User: A tryptophan on a helix lies at the centre of this site on a Fido domain-containing protein from Agaricomycetes.

The target is: MATQRITAAFVRTLNQQVTGTAGLVVKPNELQSALSRPLWKQTYAPDATPAQLAASLAFGIFQNHPFMDGNKRTAFWTANEYLKDIRGTGFIAGMPHNTSSEWAMQVIHSAHADVATGAMDEAGLSEVYEQALKR

The starting nanobody is: ELQLVESGGGLVQAGGSLTVSCAASGRTFSSYFMGWSRQAPGKERELVAVISSEGRTGYADTVKGRFTISRDNAKNTLYLQMNSLKPEDTAMYYCAALRPDKGYREYWGQGTQVTVSG

Co-folded model of the target and the binder:
Amino acid sequence: MATQRITAAFVRTLNQQVTGTAGLVVKPNELQSALSRPLWKQTYAPDATPAQLAASLAFGIFQNHPFMDGNKRTAFWTANEYLKDIRGTGFIAGMPHNTSSEWAMQVIHSAHADVATGAMDEAGLSEVYEQALKR
Amino acid sequence: ELQLVESGGGLVQAGGSLTVSCAASGRTFSSYFMGWSRQAPGKERELVAVISSEGRTGYADTVKGRFTISRDNAKNTLYLQMNSLKPEDTAMYYCAALRPDKGYREYWGQGTQVTVSG
Repeated sequence: MATQRITAAFVRTLNQQVTGTAGLVVKPNELQSALSRPLWKQTYAPDATPAQLAASLAFGIFQNHPFMDGNKRTAFWTANEYLKDIRGTGFIAGMPHNTSSEWAMQVIHSAHADVATGAMDEAGLSEVYEQALKR
Repeated sequence: ELQLVESGGGLVQAGGSLTVSCAASGRTFSSYFMGWSRQAPGKERELVAVISSEGRTGYADTVKGRFTISRDNAKNTLYLQMNSLKPEDTAMYYCAALRPDKGYREYWGQGTQVTVSG
């Protein structure tokens, strides 16, 4: 399971911040399924690193596409906030409303685009996250 | 195909305890990772407890220390022991199943209602 802070309601607020909209969840069960991925993964892969757990979470949002709009940006910020909770730091500090979205996406932009097209799987995304967190 | 039927829900006082059960049929129970999700009125469904085919467990922070998941593979039965119940635990509780070697595919039962008063 995600941390206490990373709820569907919280992730909706991230979507609102990145889109400037009401943050419409068009597939609520699919959002919950994505948010459940880290808890399942901790059970079947007990040695999973923070990067691997965060990548599973983001990948679920990419695959399940639970929001009307902004799913890629929401997946990024959700993973970032999840990492802050479980390891103390994410990819970047700040929040969507006070951090440039363009800059924030650049760190892992290519990998997220490849996940969206199906060119990158969860394992590949995990590797990108591992490298991004080493800086 | 896995069929899941939950039972054992009911009304309980705050601070009390309750065990809910999930009977599985139609498939090899022992090969699934099992879990419990819950959905309160007007809220989203939340996975709260998981147990691997070998008995390793995981819990959401909201229930850790109060809830215990267990399984009996000989009886094809999953259990959730809920202690120190709070009104916030009021929800429909659903049995969940996952085959990690077959990708991410979740199966759900019909649910059993747990109501915590006080």

How do they meet?

Advisor: The structures and outcomes here are all computer predictions of binding, with nothing measured. The target's Trp40 is surrounded by the binder's Phe33, Leu47, Val50, Leu98 and Tyr104, and forms hydrogen bonds with the binder's Tyr104 and Glu106. Each variant is made from the best design so far, the incumbent, and compared with it.

User: What does L98W do in CDR3?

Advisor: It ranks far worse. The binder's Leu98 rests against the target's Trp40 and Tyr44, and with tryptophan there the nanobody cannot be placed reliably. The larger ring may not fit.

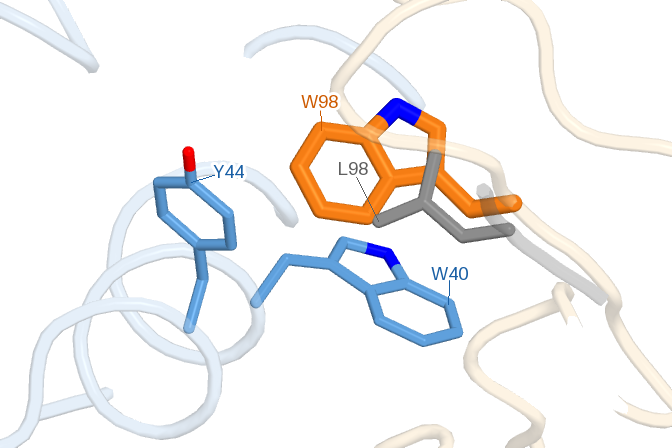
L98W is shown with the old side chain in gray, the new one in orange, and target residues Trp40 and Tyr44 in blue. Dashes in these pictures mark polar contacts in a single prediction; only those that persist from model to model count as bonds in the text.

User: And E106V, in the same loop?

Advisor: That is a large predicted loss. Valine cannot make the glutamate's hydrogen bond to the target's Trp40, and no dependable binding arrangement emerges.

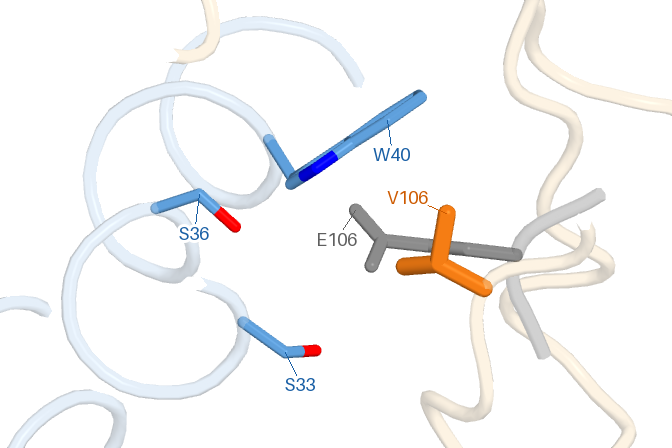
E106V appears with the target's Ser33, Ser36 and Trp40.

User: What about M34L in CDR1?

Advisor: Predicted binding is reduced. The binder's Met34 only grazes the target's Trp40, and the variant's placement is uncertain, so the contacts do not explain the result.

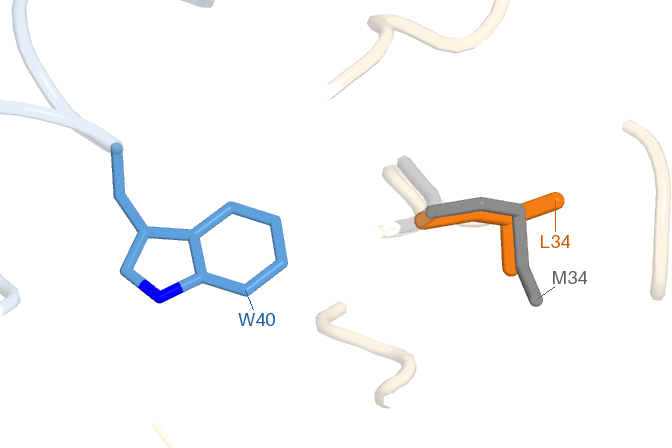
M34L is drawn beside the target's Trp40.

User: How does Y104L in CDR3 fare?

Advisor: It ranks worse. The tyrosine lies against the target's Arg37 and Trp40 and hydrogen-bonds to the latter. Leucine lacks both ring and hydroxyl, a plausible cause, though its own contacts are unresolved.

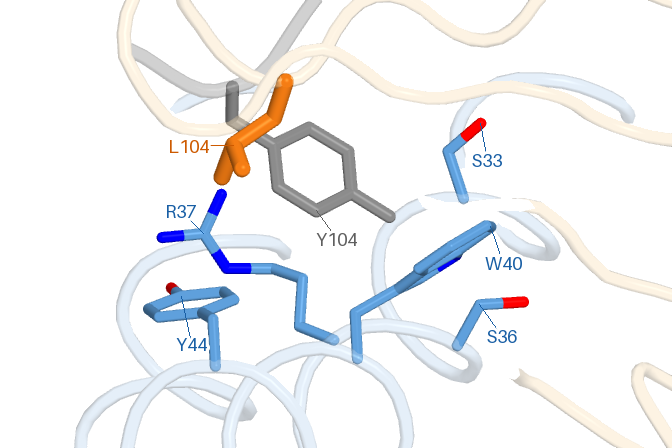
Y104L is shown among target residues Ser33, Ser36, Arg37, Trp40 and Tyr44.

User: What if E106R reverses the charge?

Advisor: Predicted binding is greatly reduced. Arginine's side chain cannot accept a hydrogen bond from the target's Trp40 as glutamate does, and the modelled complex is unreliable.

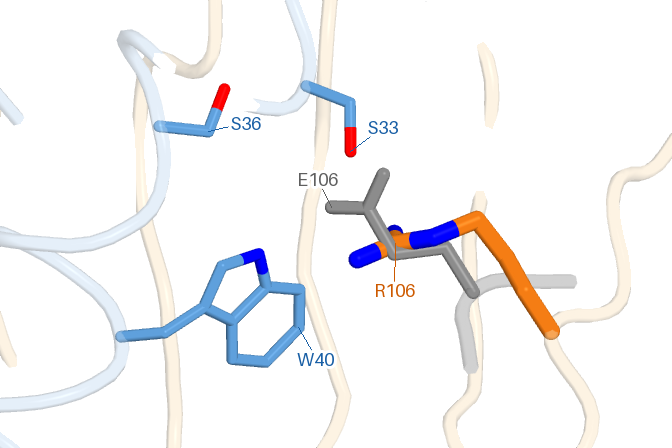
E106R is overlaid on the earlier design's pose, with the target's Ser33, Ser36 and Trp40.

User: What comes of F33Y in CDR1?

Advisor: Predicted binding is essentially unchanged, so the incumbent stays. Either ring contacts the target's Trp40, Thr43 and Tyr44, and the hydroxyl seems to add nothing.

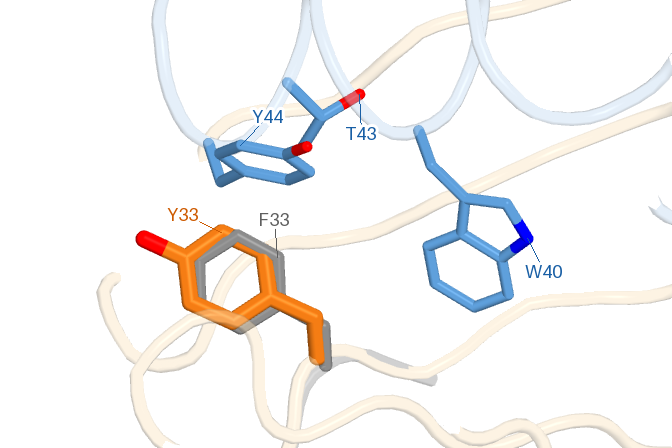
F33Y appears with the target's Trp40, Thr43 and Tyr44.

User: And E106F?

Advisor: It ranks far worse. Phenylalanine gives up the hydrogen bond to the target's Trp40, and there is no trustworthy structure to suggest that ring stacking replaces it.

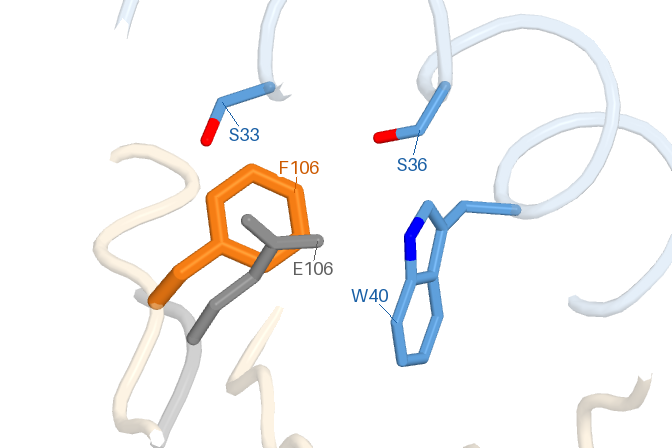
E106F is drawn near the target's Ser33, Ser36 and Trp40.

User: What does V50I do in CDR2?

Advisor: It brings a large predicted loss. The binder's Val50 nestles against the target's Leu39, Trp40 and Thr43. Isoleucine adds just one carbon, yet leaves the docking uncertain, which suggests a tight space.

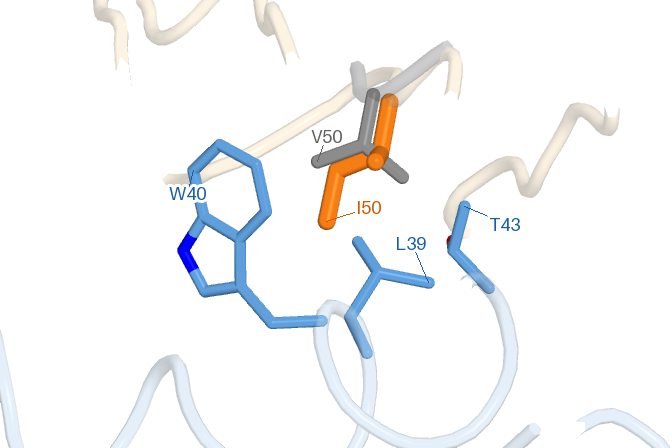
V50I is shown with the target's Leu39, Trp40 and Thr43.

User: And V50Y at the same position?

Advisor: This too ranks far worse. No convincing fit replaces valine's packing on the target helix, probably because tyrosine is too bulky.

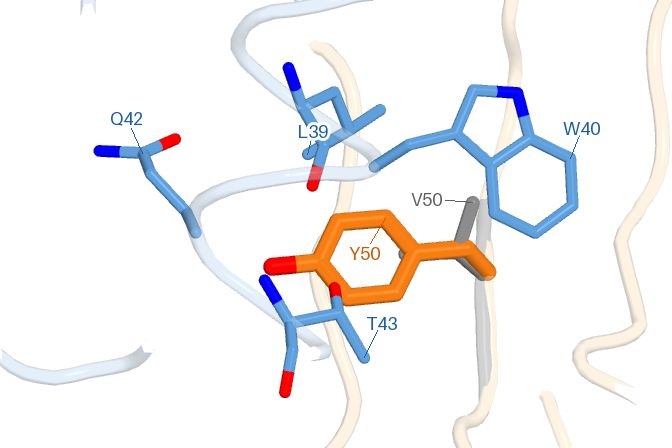
V50Y is overlaid on the earlier design's pose, with the target's Leu39, Gln42, Thr43 and Trp40.

User: What about G58N in CDR2?

Advisor: It is a predicted gain and becomes the incumbent. Glycine only brushes the target's Leu39 and Thr43, whereas asparagine hydrogen-bonds to the target's Thr43 and Gln42 backbone. Its amide apparently reaches polar groups that glycine leaves unused.

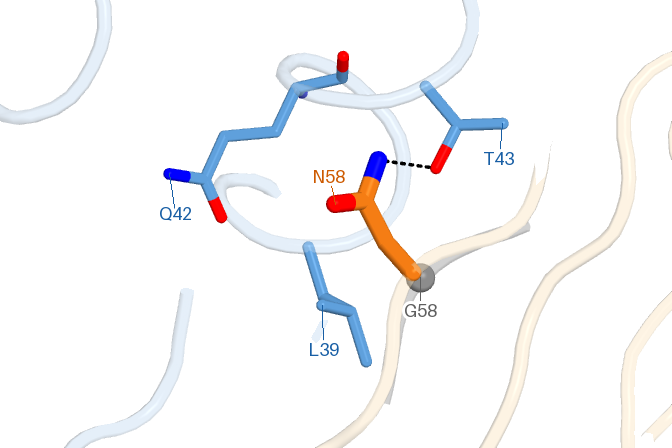
G58N appears with the target's Leu39, Gln42 and Thr43.

User: With that change carried forward, how does Y104S fare?

Advisor: Predicted binding is reduced. In this incumbent, the tyrosine contacts the target's Arg37 and Trp40 and hydrogen-bonds to the target's Ser33 backbone, while serine scarcely reaches Arg37. Elsewhere, the binder's Glu106 gains packing with Trp40 and its Asp61 leaves the target's Gln4. Losing the ring's reach is the likely cost.

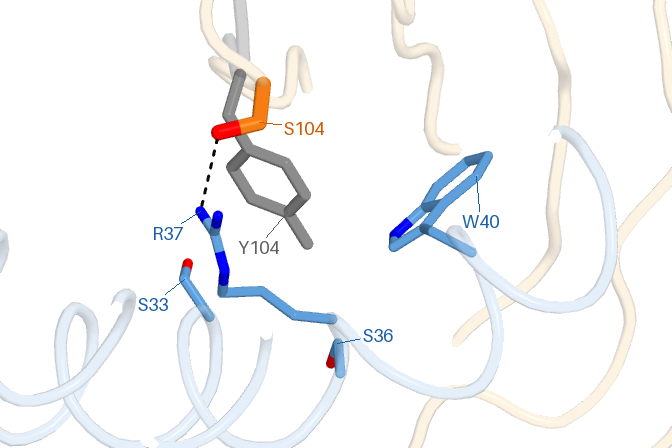
Y104S is drawn with the target's Ser33, Ser36, Arg37 and Trp40.

User: What does E106H do?

Advisor: The predicted loss is large. The incumbent's Glu106 hydrogen-bonds to the target's Ser33 and Trp40. Histidine merely leans on Trp40, which seems a poor substitute for those polar contacts.

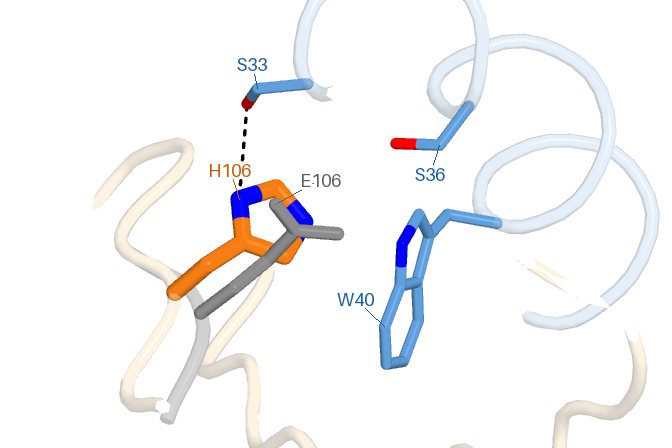
E106H is shown beside the target's Ser33, Ser36 and Trp40.

User: And E106D, which keeps the charge?

Advisor: It ranks worse, though the drop is smaller than for the other replacements here. Aspartate keeps the bond to the target's Ser33 but loses that to Trp40, while the binder's Tyr104 gains packing against Ser33. Both the acidic group and its reach appear to matter.

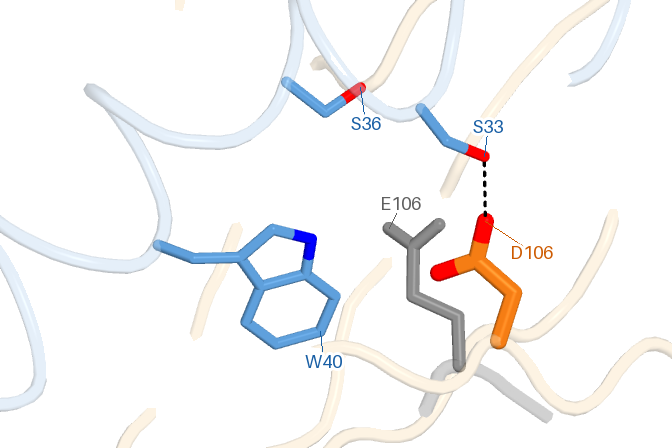
E106D appears with the target's Ser33, Ser36 and Trp40.

User: How does V50I fare on this incumbent?

Advisor: Again it ranks far worse. Isoleucine still meets the target's Leu39, Trp40 and Thr43, but the binder's Asn58 loses its bond to Thr43, and its Asp61 parts from the target's Gln4. The binder's Glu44 trades packing on the target's Gln32 for bonds to the target backbone at Ala8 and Ala9. The extra bulk may shift the whole nanobody.

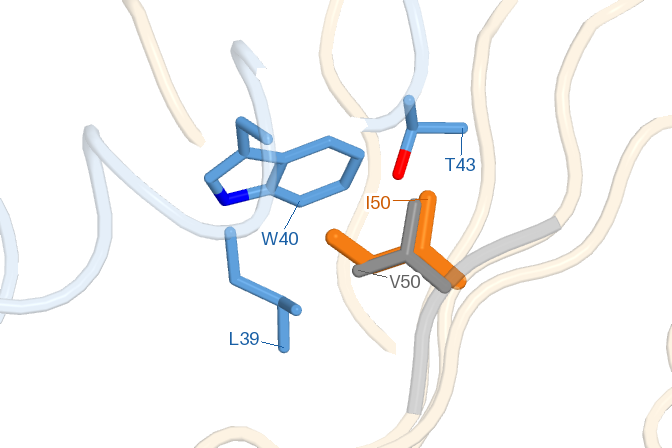
V50I is drawn among the target's Leu39, Trp40 and Thr43.

User: What about F33V?

Advisor: Predicted binding is improved, making this the incumbent. Valine keeps the ring's contacts with the target's Trp40 and Tyr44, and the binder's Ser52 takes over against the target's Thr43. The smaller side chain may let CDR2 settle closer.

The contacts explain this only partly, because some are lost. The binder's Thr62 leaves the target's Gln4, its Tyr104 no longer rests on Trp40, and its Glu106 stops hydrogen-bonding to Trp40.

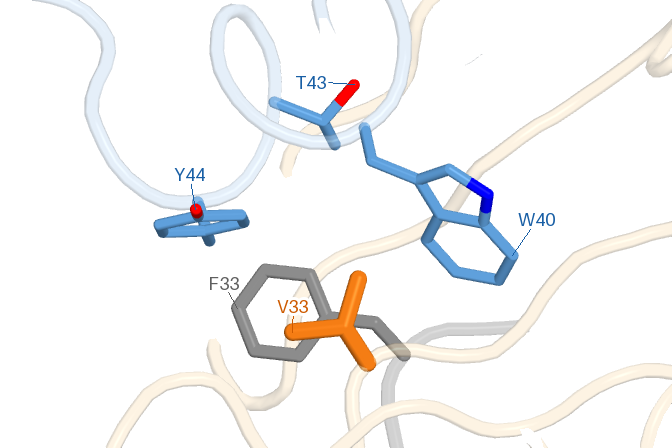
F33V is shown with the target's Trp40, Thr43 and Tyr44.

User: With both changes kept, what does L98D do?

Advisor: Predicted binding is sharply reduced. Leucine spans the target's Trp40 and Tyr44, while aspartate touches only Trp40. A short, charged side chain probably suits this aromatic surface poorly.

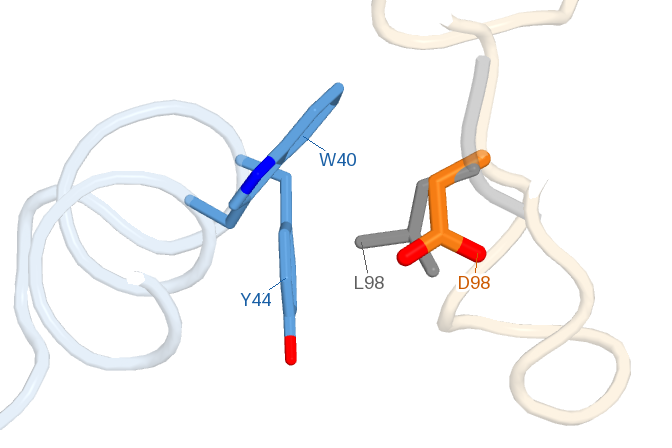
L98D appears beside the target's Trp40 and Tyr44.

User: And R56K in CDR2?

Advisor: It ranks about the same, and the incumbent stands. Arginine hydrogen-bonds to the target's Thr43 backbone and lies against its Pro46, whereas lysine only skims Thr43. Those contacts therefore seem to contribute little.

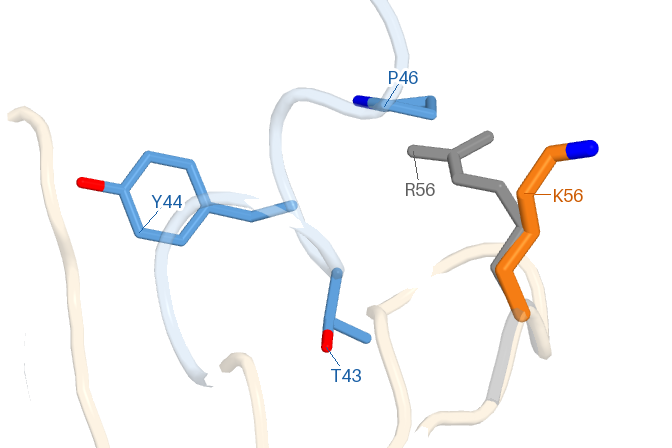
R56K is drawn with the target's Thr43, Tyr44 and Pro46.

User: Which design comes out best overall?

Advisor: The one carrying G58N and F33V, which ranks far better than the start and has a confidently predicted interface.

Its sequence is: ELQLVESGGGLVQAGGSLTVSCAASGRTFSSYVMGWSRQAPGKERELVAVISSEGRTNYADTVKGRFTISRDNAKNTLYLQMNSLKPEDTAMYYCAALRPDKGYREYWGQGTQVTVSG

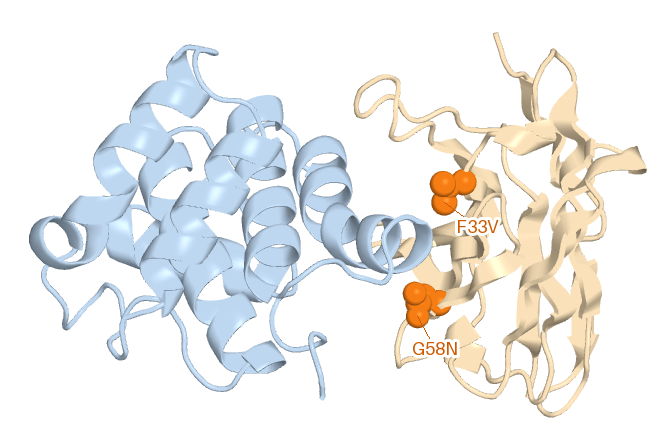
The whole final complex has the target in pale blue, the binder in pale orange, and the side chains changed by F33V and G58N as orange spheres.

User: What does this target want from a binder?

Advisor: The predictions favor modestly sized hydrophobic side chains around the target's Leu39, Trp40, Thr43 and Tyr44. The binder's Val33, Val50 and Leu98 supply these, alongside its Leu47, Ala96 and Pro100, which no variant tests. Valine outranks phenylalanine at binder position 33.

Around that core, they favor polar groups with enough reach: the binder's Asn58 for the target's Thr43, and its Glu106 for the target's Ser33. Tyrosine at binder position 104, against the target's Arg37, ranks above leucine or serine, while position 56 accepts arginine or lysine.

In the binder, they disfavor added bulk at 50, tryptophan or aspartate at 98, leucine at 34, and every replacement tried at 106, especially those that remove the acid.